# Mutating a nanobody against the copper chaperone PCu(A)C

Target, PCu(A)C from Bacteriovoracales (possibly a single domain): MKTIISTFLMSATLFAGAITAKDPYVRVMPPGASASAGFVVFENSSDKDIKIIGANTDFAGTTELHTHEIKEGIMQMRKVESMTVPAKGKLVLKPHGKHLMFFDLKKNLKPNDKVQIKFKLSNDETLDATFMARDLKSKH

Starting nanobody: QVQLVESGGALVQPGGSLRLSCAASGFTIGGAVLRWYRQAPGKEREWVAGMEGIRDRTSYEDSVKGRFTISRDDARNTVYLQMNSLKPEDTAVYYCNVFMWDEYWGQGTQVTVSS

The two are predicted to dock like this:
Amino acid sequence: MKTIISTFLMSATLFAGAITAKDPYVRVMPPGASASAGFVVFENSSDKDIKIIGANTDFAGTTELHTHEIKEGIMQMRKVESMTVPAKGKLVLKPHGKHLMFFDLKKNLKPNDKVQIKFKLSNDETLDATFMARDLKSKH
Amino acid sequence: QVQLVESGGALVQPGGSLRLSCAASGFTIGGAVLRWYRQAPGKEREWVAGMEGIRDRTSYEDSVKGRFTISRDDARNTVYLQMNSLKPEDTAVYYCNVFMWDEYWGQGTQVTVSS
């Protein structure tokens, strides 16, 4: 009897290629807000640098890659065209650092809602990831 | 250190106008999402107007659309809310908000619309 089918993580990870997304989330915003931010850790299992060169999602009209810099004590945010995930390394998108910006929000996300974000990679592949909506203005 | 300081709140008659200012320091407002909120006595804070920093797109809560205008001056690192045709229901503390990866708030400025 051999009906042990299953134990797979087969669902998506077999075709994730070299880049995987860890701990992905999007901020929950108040109703009527037109923008939000997203965070994730990209891991690269390959021996080649791979760049994130774009992103899109159905819950926002525009998705942008942004960086945060401090020059002489002054904080600056700016859009970037790409972000590198180093060979055998990680790219961390976090508050106060590199991050995703979502503009023209098309729906009000609630905590624990899930949204799909598609990333375009420099090796002509895409990475689909499920982001969880989190309320970072958590109460105490 | 990020700081937002609102000013321009006042007592005005119905039908009057006010311009609120929000001076930002510690960061440049380019690239950030700029927003105004308000909180009337006994009510929850509500979103009023927003502006995408890079795209200059504006959006407004329905009750203020056509009467309020959000704008900015990058050289002065300042956000504005022009409020026209003010009504008693516009009475509230108005808060400047900047969203980048997190939210930053000012202390608020009081607007009172009363005859």

The site spans strands and loops of the target. It offers nonpolar surface around M29, A37 and M101, a strand bearing M75 and M77, and charges at R27, E64 and D104.

All structures and outcomes here are computed predictions, untested by experiment. Numbering runs sequentially along each chain rather than by an antibody scheme. Every mutation is in the binder and is made on the running best, initially the starting nanobody.

## Design 1

Binder E52 in CDR2 touches target F103 and D104, while binder F99 in CDR3 rests on target R27, M29, S36, A37 and M101. Is E52->T/F99->R bad news for binding?

Yes, predicted binding worsens. No reliable pose emerges. Arginine may suit the largely nonpolar patch poorly, though either mutation could be responsible.

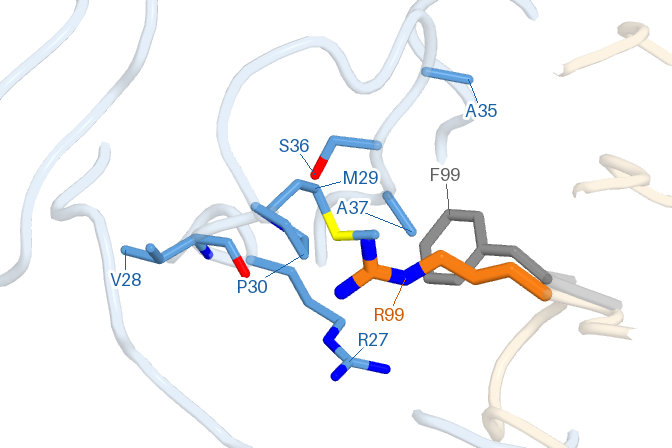
F99->R overlaid on the earlier pose, with the old side chain gray, the new one orange and target residues including R27, M29 and A37 blue. Here and below, any dashes link polar atoms that lie close in one sampled model; a bond that most other predictions lack is treated as absent in the text.

## Design 2

Binder G30 in CDR1 has no lasting contact, unlike the well-packed F99. Does binding get worse or better with G30->L/F99->I?

Worse, the prediction says. The binder cannot be placed with confidence. Branched isoleucine may fail to replace a flat ring, or losing glycine may strain CDR1.

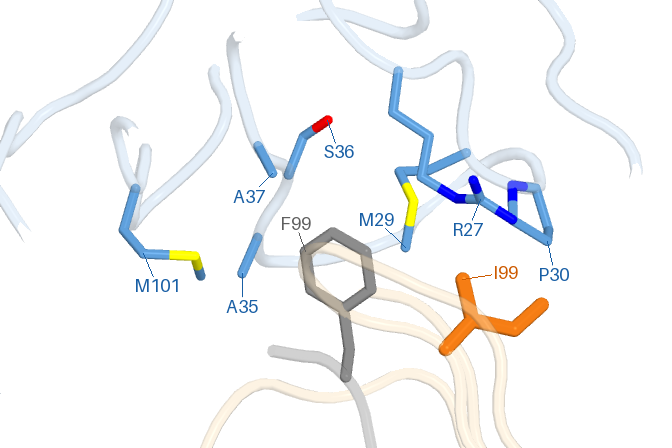
F99->I beside target R27, M29, A37 and M101.

## Design 3

Binder E52 hydrogen-bonds to the backbone of target D104 despite their like charges, and binder D102 forms a salt bridge with target R27. Does E52->R/D102->A bind more tightly or more loosely than the running best?

More loosely, as modelled, with an uncertain pose. Any relief of charge repulsion may be outweighed by giving up the polar contacts of two acids.

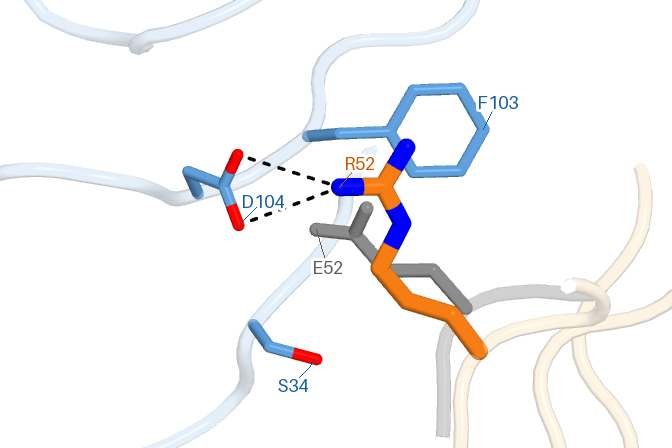
E52->R beside target S34, F103 and D104.

## Design 4

Binder T28 pairs backbone to backbone with target M75, and binder F99 covers the patch around target M29. Is T28->L/F99->N bad news for binding?

Yes, weaker binding is expected. No dependable pose is found, but small, polar asparagine seems a poor substitute for phenylalanine's broad nonpolar face.

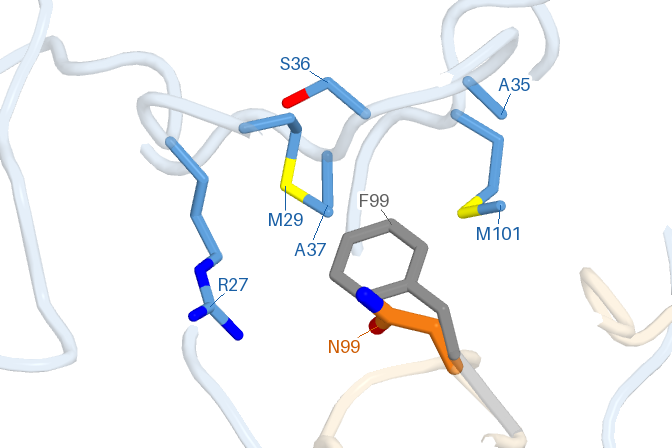
F99->N overlaid on the earlier pose, near target R27, M29, A37 and M101.

## Design 5

Binder T28 holds target M75 through its backbone alone, and binder I54 in CDR2 only grazes target H66 and K79. Is binding worse or better with T28->L/I54->R?

Better, by prediction, and this becomes the running best. Binder L28 keeps the backbone bond and adds packing against target I74 and Q76, while binder R54 forms a salt bridge with target E64. Elsewhere, binder E103 pairs with target R27, and binder R55 leaves target T62. Either mutation could supply the gain.

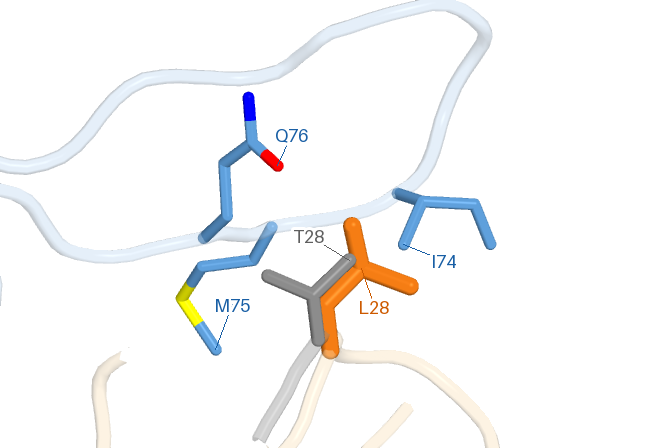
T28->L beside target I74, M75 and Q76.

## Design 6

Binder L28 now lies against target I74 and Q76, and binder R54 pairs with target E64. Does L28->S/R54->S bind more tightly or more loosely?

Neither; predicted binding is about the same, and the running best keeps L28 and R54. Binder S28 retains only the backbone bond to target M75, and binder S54 makes no lasting contact. The lost packing and salt bridge therefore seem dispensable, and do not readily explain the previous gain.

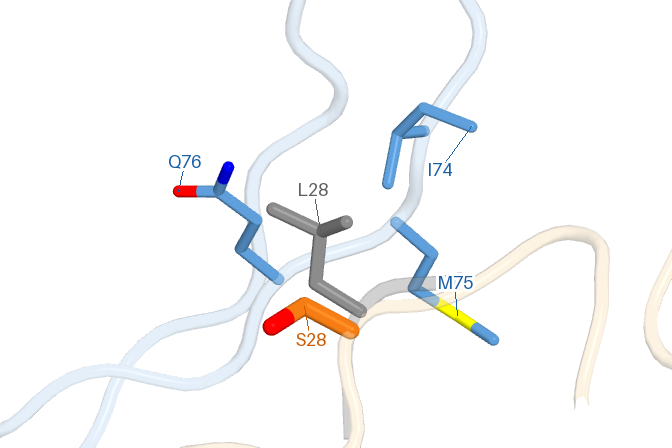
L28->S beside target I74, M75 and Q76.

## Design 7

Binder R54 pairs with target E64, and binder F99 lies against target M29, A37 and their neighbours. Is R54->K/F99->Y bad news for binding?

Yes, according to the prediction, which yields no trustworthy pose. Since even serine appears tolerated at binder position 54, suspicion falls on tyrosine, whose hydroxyl may lack room or a partner.

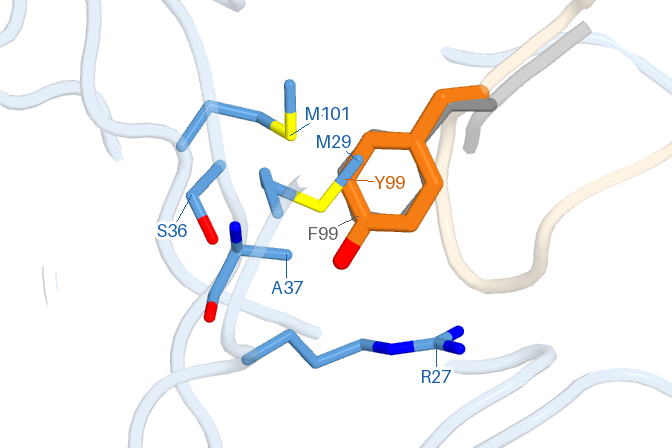
F99->Y beside target R27, M29, S36, A37 and M101.

## Design 8

In the running best, binder E52 touches target F103 and hydrogen-bonds to target S34 and the D104 backbone. Binder D102 pairs with target R27. Does binding get worse or better with E52->T/D102->G?

Far worse, as computed, and the pose is unresolved. Threonine may be too short for glutamate's contacts, while glycine removes a charge and may loosen CDR3.

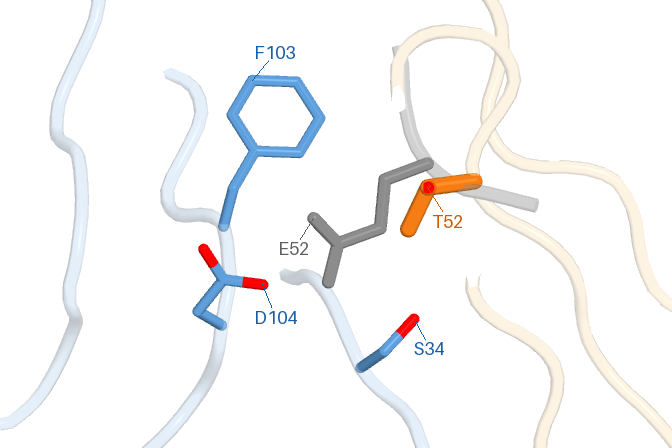
E52->T beside target S34, F103 and D104.

## Design 9

Binder E52 meets target S34, F103 and D104, and binder M100 leans on target M77. Does E52->H/M100->F bind more tightly or more loosely?

More loosely, by prediction. With no reliable pose, the cause is open: histidine may miss glutamate's hydrogen bonds, or a rigid ring may not fit where flexible methionine does.

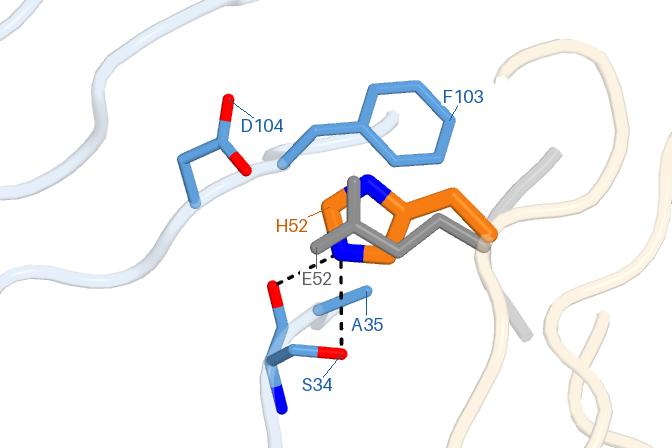
E52->H beside target S34, A35, F103 and D104.

## Design 10

Binder G26 shares a backbone hydrogen bond with target M75, and binder D102 pairs with target R27. Is G26->I/D102->I bad news for binding?

Yes, modelled binding weakens, and the placement is uncertain. One isoleucine may distort the backbone pairing, while the other puts a nonpolar group in polar surroundings.

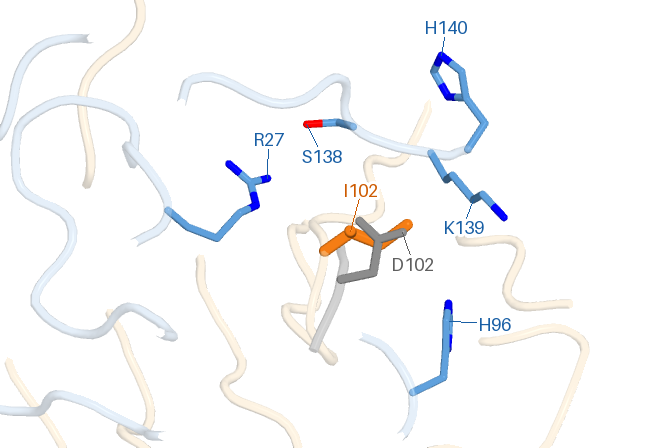
D102->I beside target R27, H96 and K139.

## Design 11

Binder L28 lies along target I74 to Q76, and binder F99 covers the patch around target M29. Is binding worse or better with L28->M/F99->Y?

Worse, the prediction indicates, without a convincing pose. Binder position 28 accepts quite different side chains, so tyrosine, now present in two losing designs, is the likelier cause.

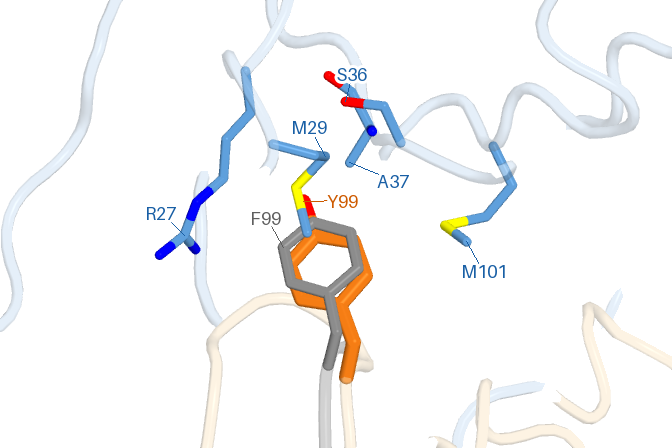
F99->Y among target R27, M29, S36, A37 and M101.

## Design 12

In CDR1, binder F27 touches target M75, and binder R35 hydrogen-bonds to the backbone of target A35. Does F27->V/R35->F bind more tightly or more loosely?

Far more tightly, as predicted, making this the running best. Binder V27 still touches target M75, while binder F35 only brushes target M29, A33, S34 and A35. Binder V33 gains packing with target F103, and binder M100 with target M75 and Q76. The close approach of like charges between binder E52 and target D104 disappears.

The mutated residues' own contacts hardly explain so large a gain. Removing a charge or trimming a bulky ring may let neighbouring residues settle closer.

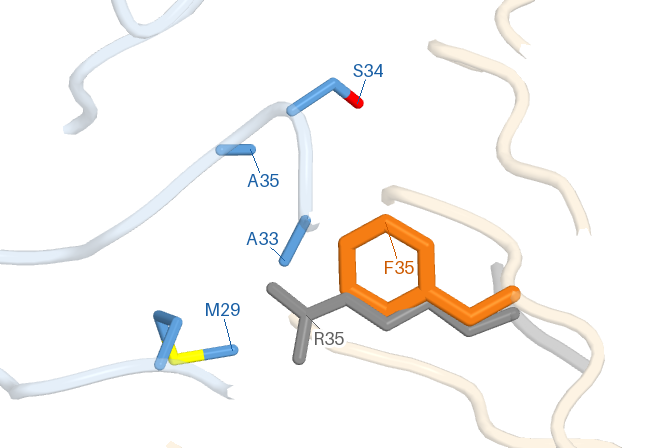
R35->F beside target M29, A33, S34 and A35.

## Design 13

Binder E103 forms a salt bridge with target R27 and touches target M29, while binder Y104 rests on target M75. Is E103->K/Y104->W bad news for binding?

Yes, predicted binding falls. Binder W104 still reaches target M75, but binder K103 has no lasting contact. The charge reversal is the likelier cause, since it replaces an arginine's partner with another positive group.

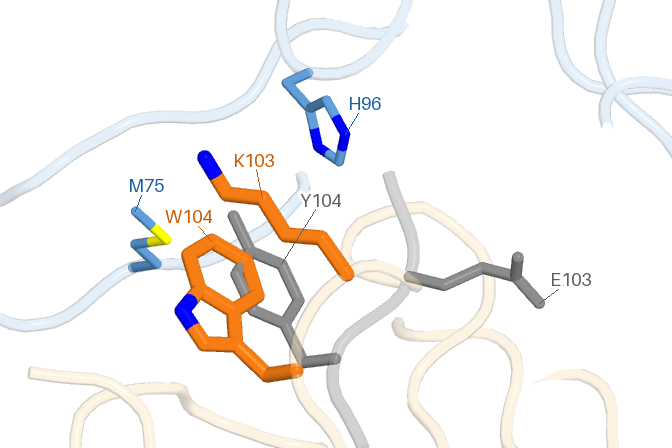
E103->K/Y104->W near target M75 and H96, with the old binder overlaid on the new pose.

## Design 14

Binder F99 covers its usual patch. Binder W101 nestles among target F39, H68, M75, P95, H96 and H99, hydrogen-bonding to target H96 and R27. Does binding get worse or better with F99->L/W101->H?

Worse, as modelled. Binder L99 gains target A35 but loses target R27 and A37. Binder H101 keeps most of its neighbours but loses target M75 and the bond to R27. The smaller side chains probably fill the surface less completely, though their effects cannot be separated.

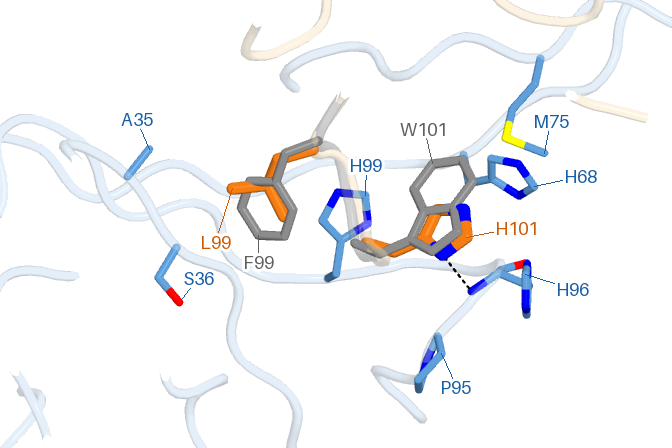
F99->L/W101->H near target A35, S36, H68, M75 and H96.

## Design 15

Binder S59 in CDR2 only skims target S34, and binder D102 pairs with target R27. Does S59->Y/D102->E bind more tightly or more loosely?

More tightly, by prediction, and both mutations join the running best. Binder Y59 lies against target S34 and D104. Binder E102 trades the salt bridge for a hydrogen bond to target H96 and packing with target H96 and K139. Binder F35 also settles onto target A35. Greater reach plausibly helps at either position, and binder E103 still pairs with target R27.

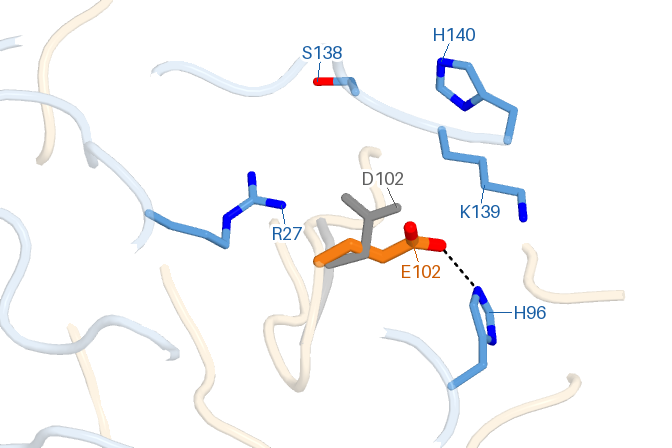
D102->E beside target R27, H96, S138 and K139.

## Design 16

Binder F99 now contacts target R27, M29, A35, S36, A37 and M101, while binder E103 meets target R27 and M29. Is F99->W/E103->W bad news for binding?

Yes, predicted binding is far worse. The pose shifts, leaving binder W99 on target M77 and M101, and binder W103 on target H96, without the salt bridge. Despite some new contacts elsewhere, binder L28 loses its backbone bond to target M75. The added bulk probably pushes the binder out of register.

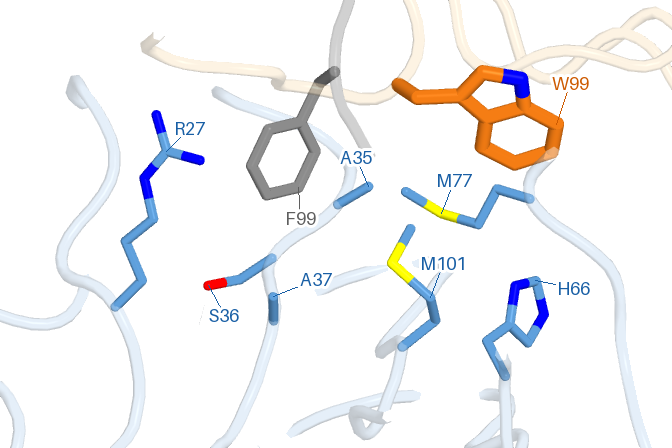
F99->W beside target R27, A37, M77 and M101.

## Design 17

Binder V33 touches target A35 and F103, and binder F35 also rests on target A35. Is binding worse or better with V33->N/F35->W?

Far worse, as computed. Binder W35 reaches target M29, A33 and A35, but binder N33 makes only glancing contacts. Binder Y59 swaps packing for a hydrogen bond with target D104, whose charge again lies close to binder E52. Asparagine may suit the nonpolar spot poorly, or tryptophan may displace its neighbours.

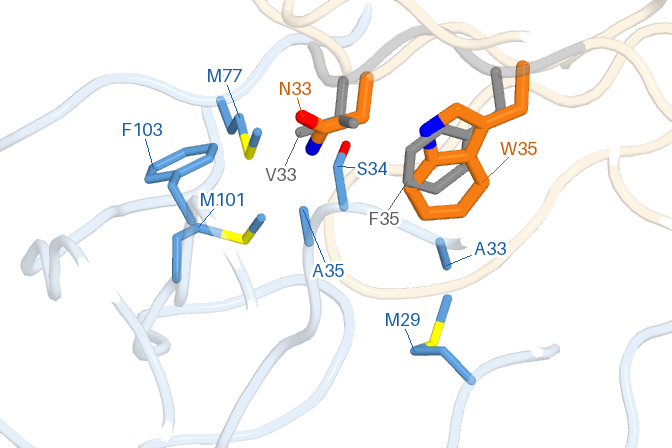
V33->N/F35->W near target M29, A33, A35 and F103.

## The best design and what the target wants

Design 15 is the best overall, with predicted binding far better than at the start. It carries F27->V/T28->L/R35->F/I54->R/S59->Y/D102->E.

Final nanobody: QVQLVESGGALVQPGGSLRLSCAASGVLIGGAVLFWYRQAPGKEREWVAGMEGRRDRTYYEDSVKGRFTISRDDARNTVYLQMNSLKPEDTAVYYCNVFMWEEYWGQGTQVTVSS

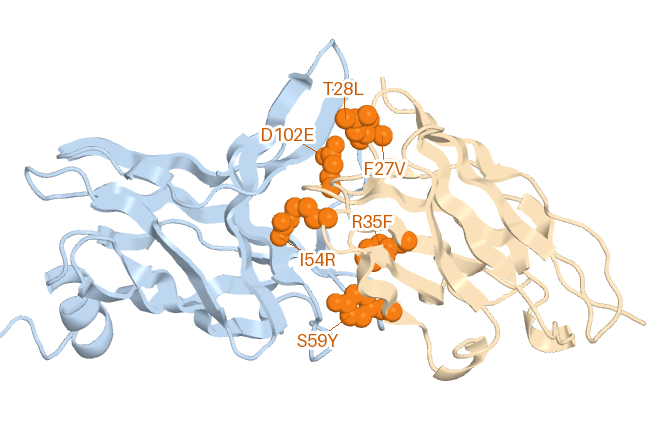
The final complex, with the target pale blue, the binder pale orange and side chains that differ from the start as orange spheres.

The predictions favor an interface centred on CDR3. Binder F99 covers the patch around target M29, A37 and M101, binder M100 lies along target M75 to M77, and binder W101 sits among target F39, H68 and H96. Acids suit the next two positions, with binder E102 reaching target H96 and K139, and binder E103 pairing with target R27.

Around this core, they favor backbone bonds from binder positions 26 and 28 to target M75, nonpolar binder residues V27, V33 and F35, and binder E52 and Y59 near target F103 and D104. The side chains at binder positions 28 and 54 appear more forgiving.

Because mutations come in pairs, lessons about single positions remain inferences. Still, the predictions disfavor every design that replaces binder F99 or E52, removes the acid at 102 or 103, shrinks W101, or combines a polar residue at 33 with a larger ring at 35.